Designing a minibinder for elongation factor G-binding protein

How can one small protein cover both an exposed strand and a helical face? A strand edge offers backbone hydrogen bonds, while the neighbouring helices mix greasy side chains with charged ones that are costly to bury unpaired. This is the problem posed by our target, elongation factor G-binding protein from Planococcaceae, possibly represented here by a single domain.

Target sequence: MNREITWEIRYNRVRKGDYPMEFLTVANYRLLTKQTTKLLNALTTSKDKDVIGAVKGLIETELRTALPESQETQSIVDQVNEITDRTHADLFLHAVKAYVIPFHAPEAEDLKRLFKKEKRLQIPPLTSYDWKEVSYFSWKDSGTHRQYFVLEQDGKWQTLQGVTKTDTVKGVCRICRQHTLVNLFTATVKGKTEDAFTSYSHYICEDPAVCNTNLDNYEQITTFVEENRKQK

Starting binder, 80 residues: EEGEVATYRVTLRVDDDNLSPELRELIAEGEELRAAGVLDGSDFADLSPEDRRRVFRVLSKAALYARGKPEPLPPEMLVN

The two are predicted to dock like this:
Amino acid sequence: MNREITWEIRYNRVRKGDYPMEFLTVANYRLLTKQTTKLLNALTTSKDKDVIGAVKGLIETELRTALPESQETQSIVDQVNEITDRTHADLFLHAVKAYVIPFHAPEAEDLKRLFKKEKRLQIPPLTSYDWKEVSYFSWKDSGTHRQYFVLEQDGKWQTLQGVTKTDTVKGVCRICRQHTLVNLFTATVKGKTEDAFTSYSHYICEDPAVCNTNLDNYEQITTFVEENRKQK
Amino acid sequence: EEGEVATYRVTLRVDDDNLSPELRELIAEGEELRAAGVLDGSDFADLSPEDRRRVFRVLSKAALYARGKPEPLPPEMLVN
């Protein structure tokens, strides 16, 4: 026998140009995701209240150190430690995503200007990306083995390009610092790929989407791009 | 129009002949909050921090059982 149950709650909608809804970076969101998973793992492996309390304390400290200081952030931090199961966590993280600043999605014309020396720049389908999951935009051209990087800092586009070897190994990614499937990236600085500046070769995640999922500290990608760019 | 009051509503379709323990517990918790006037009788902003967390937990779980495509929980329920 089917029946329906309805519950409701009134709330004050704060909306649209009057309330800044987006204040978390994508990297902040990744950190929230990782800390939520840490709590869930602790809850499934221990019933010791002191162990759970210690984990919650570490989570709170990590989030308060990394996230912007505000009443909104404090409310979010408080709610992380109230999560009790995976279903709750998924809905919490989905709701938090509303506060994430999306990556400033480039248009194809922007990419053509940024990489104008590339005669046949192959641009992936830009409409396929969830820009609230991207801290830096990167893609590979399988025919040329080139890899391109785009990020925005202080209203300016920053770019990097180079070549990647197809061989993959398990190793530590220079960008996200996680042990993952990596391949060798070598930055291209002067018209000759083999005469690039010293120390422009690094192991990085084979899949930029995996790297973006792992990247919970935006400084790591900005540092990587600065290390590998030729100034001019 | 600024600070308009809105209503978040979720409707569960319940089959009493096939009621999981998890859904039974959710219904009990939600009905307890309704009987206390926390759900269906209060503004979210006026609730204690503890009651706001209970409401968020109940409604987020209820959305998984809702008919159709339930709206995501309002982000305003994460702050204030």

Every structure and binding outcome here comes from computation, not measurement. Each trial alters the baseline, the best design so far, and all changes are in the binder.

Trial 1. Do p.Ser42Asn and p.Arg53His together reduce binding to the target? Prediction: no, binding holds. In the binder's second helix, Arg53 forms a salt bridge with target Glu82; histidine gives up the bridge but still rests against that residue. Loop position 42 only grazes target Ile9 and Arg10 with either side chain. The bridge therefore seems dispensable, and the baseline stands.

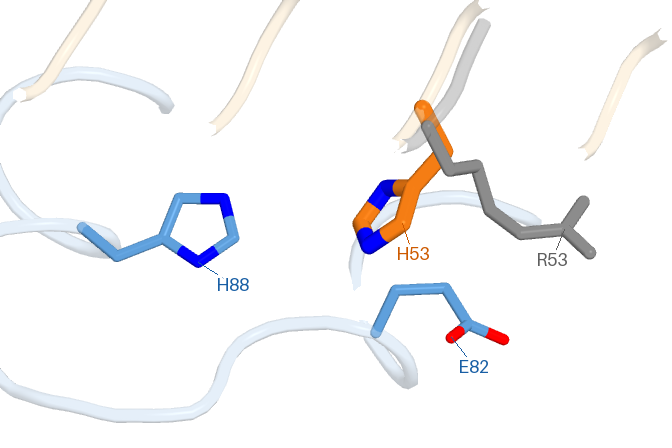
The p.Arg53His change near target Glu82 and His88, with the old side chain gray, the new one orange and target residues blue. In every panel, a dashed line is a polar contact in that particular model; only those that persist from model to model count as bonds in the text.

Trial 2. What is the binding consequence of p.Glu4Val? Prediction: none. This loop residue, just ahead of the binder's first strand, hydrogen bonds to target Arg13 backbone to backbone. Valine does so as readily as glutamate, which probably explains the tolerance. The baseline keeps Glu4.

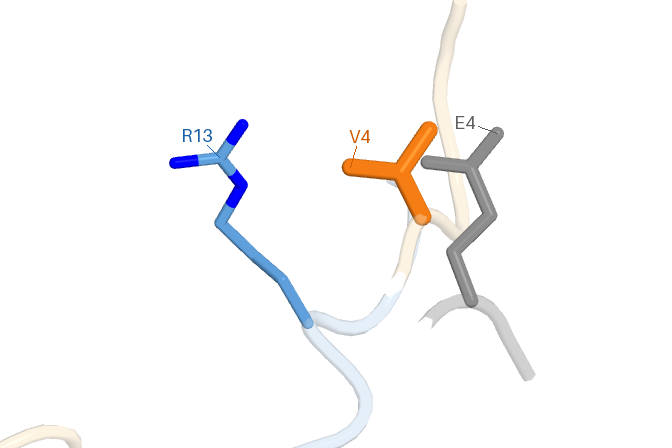
The p.Glu4Val change beside target Arg13.

Trial 3. Assume p.Thr7Ile and p.Val79Ala are introduced. Does binding drop? Prediction: no, it stays level. On the binder's strand, isoleucine lies against target Glu8 as threonine does. In the tail, Val79 touches target Glu72, Ile76 and Tyr99, whereas alanine merely brushes target Ser75. The contacts do not explain why this loss goes unpunished. Neither change is kept.

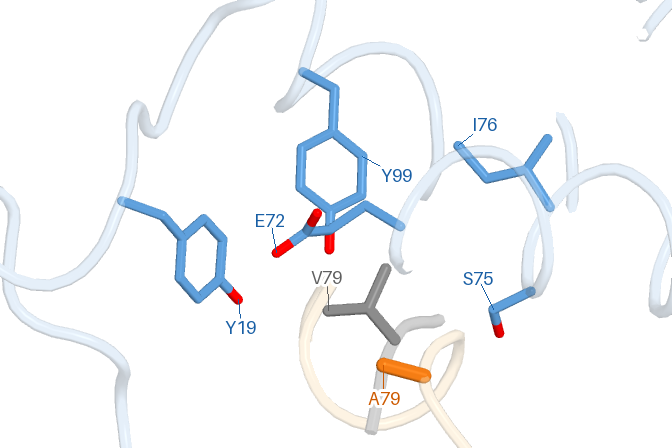
The p.Val79Ala change among target Tyr19, Glu72, Ser75, Ile76 and Tyr99.

Trial 4. With p.Phe44Ile, is binding tightened or loosened? Prediction: tightened, by the look of it. Loop residue Phe44 leans on target Ile9 and Tyr11 and bonds to the backbone of target Arg10. Isoleucine retains the bond and the tyrosine contact but leaves Ile9. A smaller hydrophobe may fit this strand more comfortably, although the contacts, which also lose salt bridges elsewhere, show no clear cause. Ile44 joins the baseline.

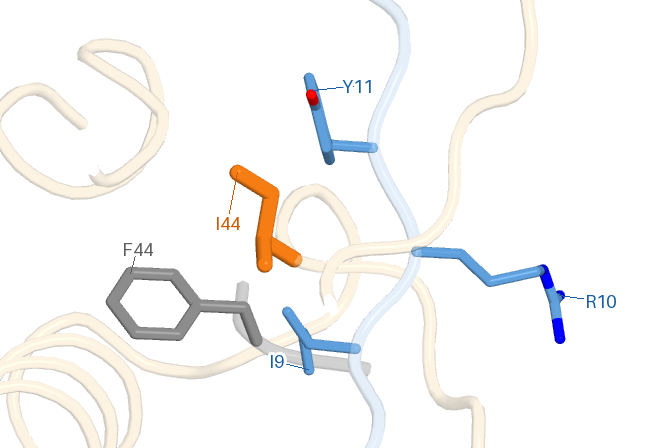
The p.Phe44Ile change beside target Ile9, Arg10 and Tyr11.

Trial 5. Up, down or flat: binding after p.Arg53Ala and p.Met77Phe? Prediction: up. Alanine surrenders arginine's salt bridge to target Glu82 and its contact with target Gln79, yet still touches Glu82. In the binder's tail, Met77 hardly reaches the target, while phenylalanine settles onto target Ile9 and Tyr11, a surface suited to an aromatic ring. Either change could be responsible, and both are carried forward.

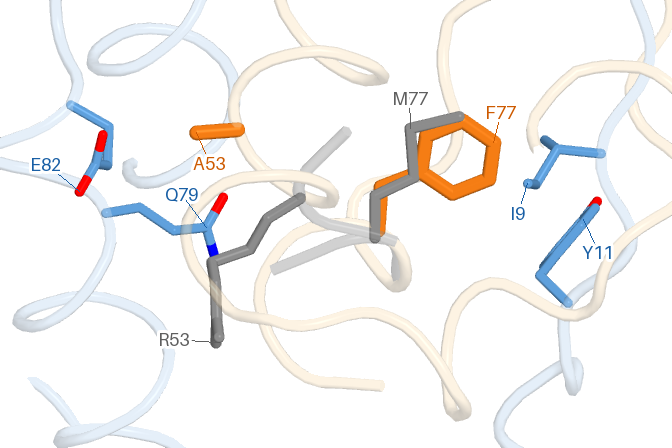
The p.Arg53Ala and p.Met77Phe changes with target Ile9, Tyr11, Gln79 and Glu82.

Trial 6. How would you characterise the effect of p.Val5Ala with p.Gly30Met? Prediction: neutral, with binding about unaltered. Shortening strand residue 5 removes its contact with target Arg10. Methionine in the binder's first helix covers target Trp7, which glycine scarcely meets, but binder Val58 loses touch with that ring. Gains and losses may cancel, and the baseline stays.

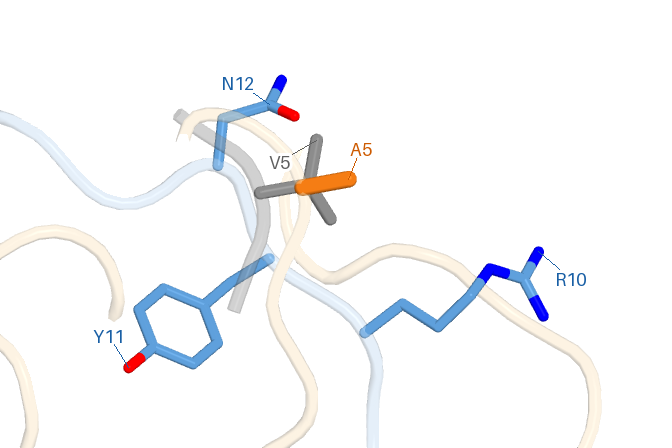
The p.Val5Ala change near target Arg10, Tyr11 and Asn12.

Trial 7. Do p.Asp40Asn and p.Glu50Ser reduce binding? Prediction: no, they increase it. Loop residue Asp40 makes little contact with target Glu8, whereas asparagine bonds to the backbone of target Thr6 and Glu8 and rests on target Trp7. In the second helix, Glu50 presses its negative charge near target Glu82; serine stands back and is uncharged. Better bonding or relieved repulsion could each explain the gain. Both changes enter the baseline.

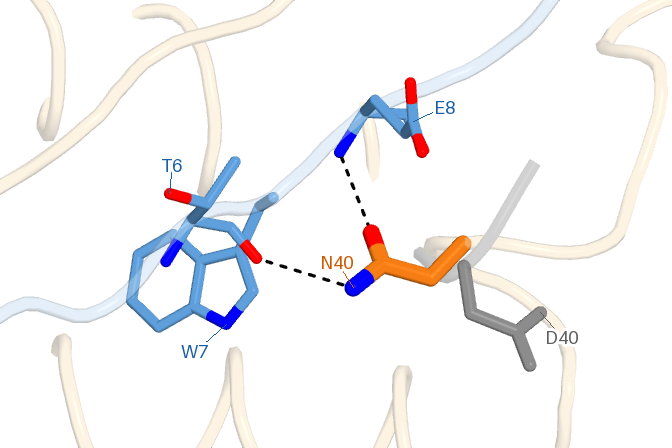
The p.Asp40Asn change beside target Thr6, Trp7 and Glu8.

Trial 8. What verdict describes the binding consequence of p.Val10Arg with p.Lys61Ile? Prediction: none. Arginine at strand position 10 keeps the backbone bond to target Trp7 but loses valine's packing on it. In the second helix, isoleucine gives up lysine's salt bridge to target Asp85 and its contact with target His88, retaining target Thr87. Binder Arg57 now pairs with Asp85, perhaps compensating. The baseline is unchanged.

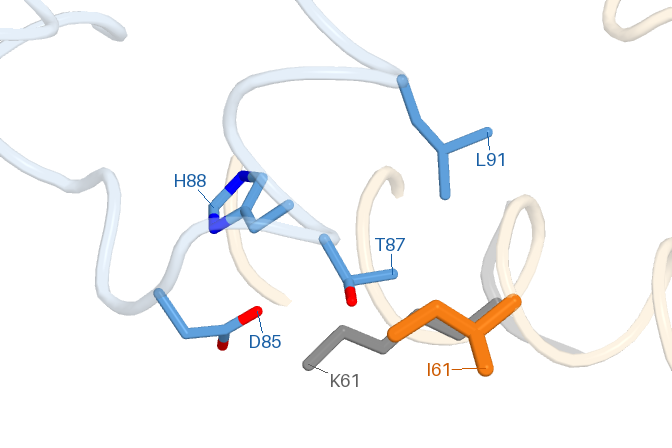
The p.Lys61Ile change near target Asp85, Thr87, His88 and Leu91.

Trial 9. Suppose p.Asn40Asp restores the original loop residue. Does binding drop? Prediction: no, it stays level. Aspartate still bonds to the backbone of target Glu8, though it loses target Thr6 and Trp7 and brings like charges together. Since this reversal costs so little, the gain in trial 7 probably owes more to Ser50. The baseline retains Asn40.

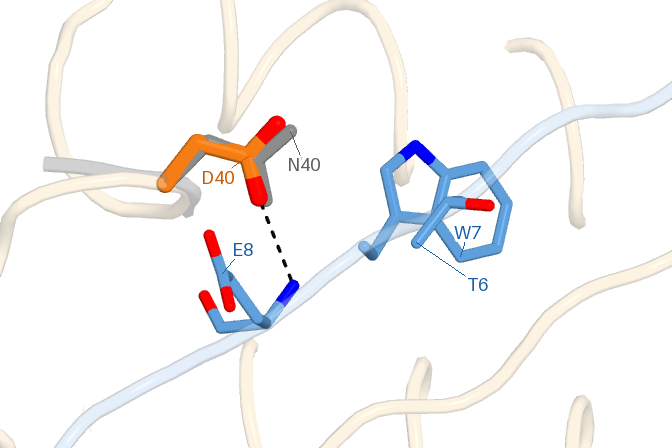
The p.Asn40Asp change beside target Thr6, Trp7 and Glu8.

Trial 10. Does p.Ala53Gln tighten or loosen binding? Prediction: it loosens it greatly. Alanine nestles against target Gln79 and Glu82, but the longer glutamine only skims them and target Asp78. One helical turn away, binder Phe56 loses target Leu91 and Ala95. A small residue here seems to let the helix sit close, which would also fit histidine doing no better than arginine in trial 1. Ala53 stays.

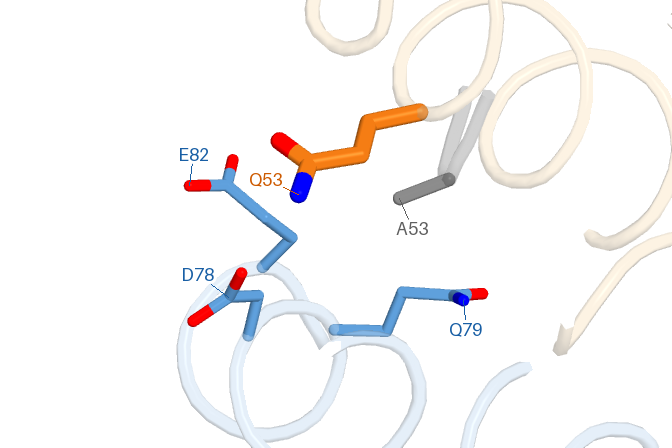
The p.Ala53Gln change near target Asp78, Gln79 and Glu82.

Trial 11. Is binding up, down or flat after p.Glu4Phe and p.Arg52Tyr? Prediction: sharply down. Phenylalanine preserves the backbone bond to target Arg13 but loses the salt bridge that Glu4 makes with it in this baseline. In the second helix, tyrosine trades arginine's hydrogen bond to target Ser75 for packing on target Gln79, and binder Phe56 again leaves target Leu91 and Ala95. Valine's tolerance at position 4 casts suspicion on Tyr52, but phenylalanine is bulkier, so the blame is unresolved. Both are dropped.

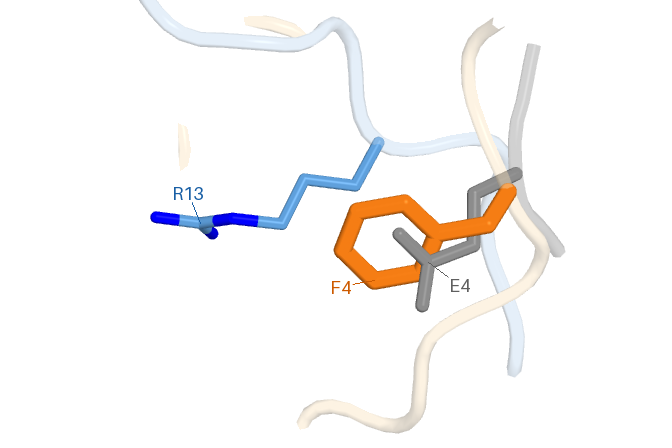
The p.Glu4Phe change beside target Arg13.

Trial 12. How do p.Ile27Leu and p.Lys61Ser affect binding? Prediction: very unfavourably. In the first helix, residue 27 shifts from target Ile5 to Trp7, while binder Val10 and Glu31 lose their hold on that tryptophan. Serine makes no lasting contact where Lys61 reaches target Asp85, Thr87 and His88. Given isoleucine's tolerance in trial 8, position 61 may need bulk more than charge, though Leu27 could also be the cause. The baseline stands.

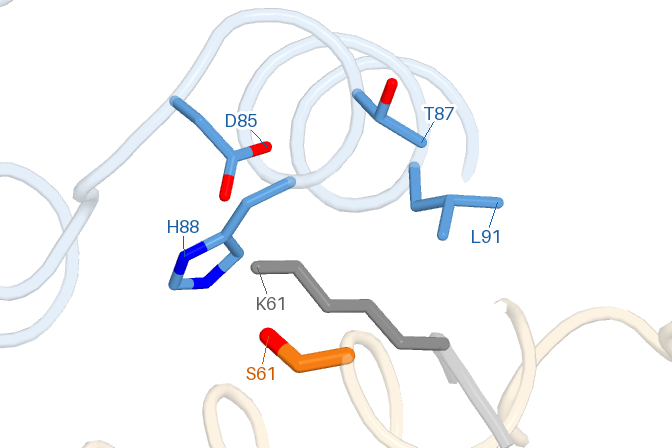
The p.Lys61Ser change near target Asp85, Thr87, His88 and Leu91.

Trial 13. Do p.Leu12Gln and p.Ser42Val reduce binding? Prediction: no, binding holds. Strand residue 12 keeps its backbone bond to target Ile5 and swaps packing on target Trp7 for a hydrogen bond to it. Loop residue 42 keeps its backbone bond to target Arg10 and, as valine, also touches target Ile9. The preserved backbone pairing may be what matters. Neither change is adopted.

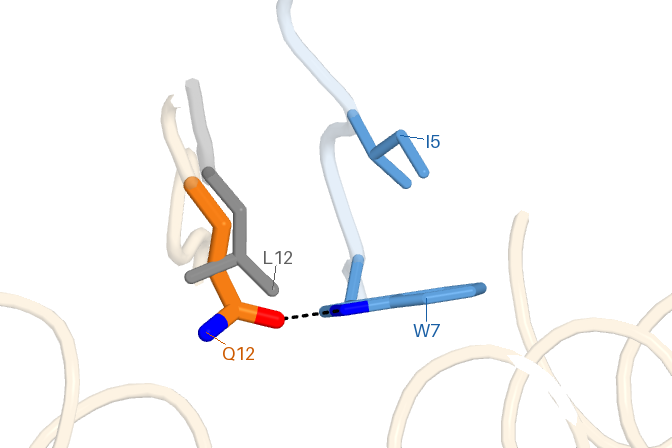
The p.Leu12Gln change beside target Ile5 and Trp7.

Trial 14. What follows for binding from p.Ser50Glu with p.Ala53Arg? Prediction: decline, and a steep one. Both original residues return to the second helix. Glu50 finds no stable partner, Arg53 only grazes target Gln79 where alanine fits against Gln79 and Glu82, and binder Phe56 slips off target Leu91 and Ala95. The resemblance to trial 10 suggests crowding at position 53, though the glutamate may contribute. Ser50 and Ala53 remain.

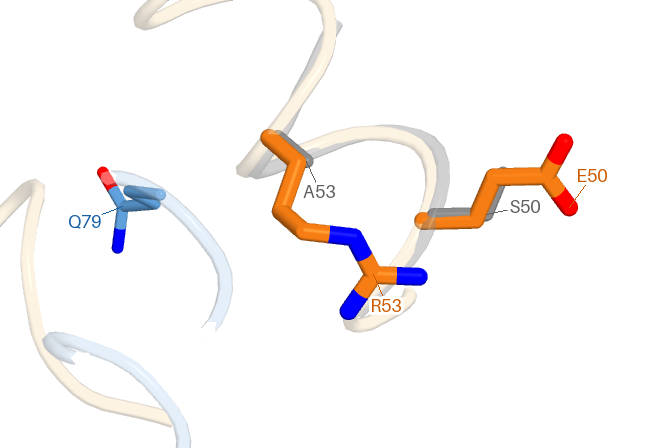
The p.Ala53Arg and p.Ser50Glu changes with target Gln79, the old binder laid onto the new pose.

Trial 15. Assume p.Leu39Asp and p.Glu76Pro are introduced. Does binding drop? Prediction: no, it rises. Loop residue 39 gives up packing on target Trp7 and, as aspartate, only brushes target Glu8 and Ile9. In the tail, proline loses glutamate's hydrogen bonds to target Val14 and Tyr99 but lies against target Tyr11 as well as Val14. Binder Pro70 also gains target Leu91 and His94. Proline may stiffen the tail in a useful shape, but neither change is tested alone. Both are kept.

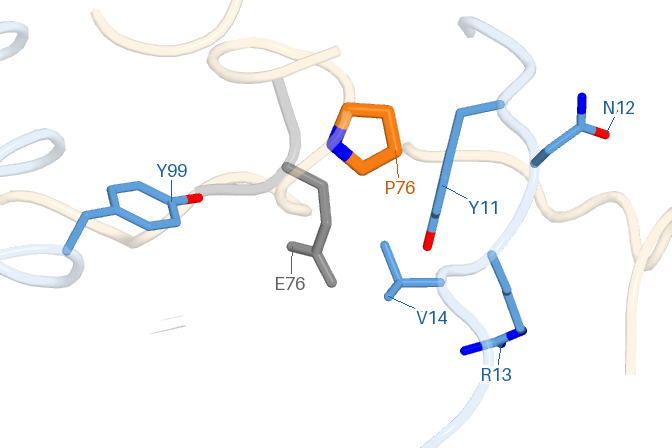
The p.Glu76Pro change near target Tyr11, Asn12, Arg13, Val14 and Tyr99.

The design from trial 15 is the best overall, with a confidently modelled interface and predicted binding far better than the start. It carries p.Leu39Asp, p.Asp40Asn, p.Phe44Ile, p.Glu50Ser, p.Arg53Ala, p.Glu76Pro and p.Met77Phe.

Final binder: EEGEVATYRVTLRVDDDNLSPELRELIAEGEELRAAGVDNGSDIADLSPSDRARVFRVLSKAALYARGKPEPLPPPFLVN

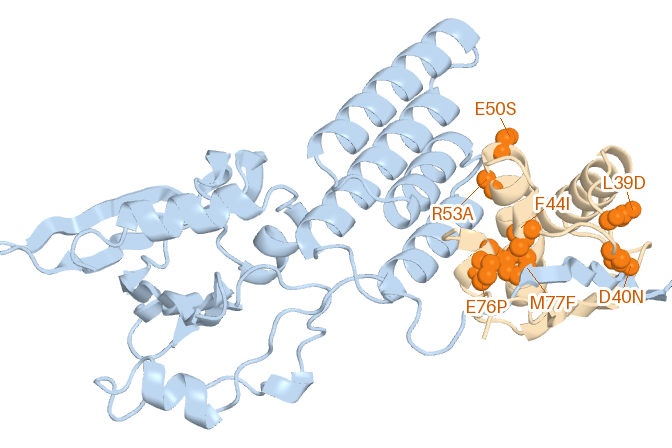
The whole final complex, with the target pale blue, the binder pale orange and side chains that differ from the start as orange spheres.

So what does this target want? The predictions favour a binder whose residues 4 to 14 pair their backbone with target Arg3 to Arg13, an arrangement that tolerates several side-chain swaps. Nonpolar binder residues, including Val10, Leu26, Val58 and Leu59, surround target Trp7. Around target Ile9 and Tyr11, the favoured set is isoleucine at 44, proline at 76 and phenylalanine at 77, although only isoleucine is tested alone. Binder Leu78 and Val79 extend the hydrophobic cover to target Ile76 and Tyr99.

On the helical face, the predictions favour a small uncharged residue at binder position 50, alanine at 53, Phe56 seated on target Leu91, Phe92 and Ala95, and probably a sizeable side chain at 61. Individual salt bridges often appear expendable. They argue against a negative charge beside target Glu82, a long side chain at 53 and changes that unseat Phe56, as well as the pairings of Phe4 with Tyr52 and Leu27 with Ser61.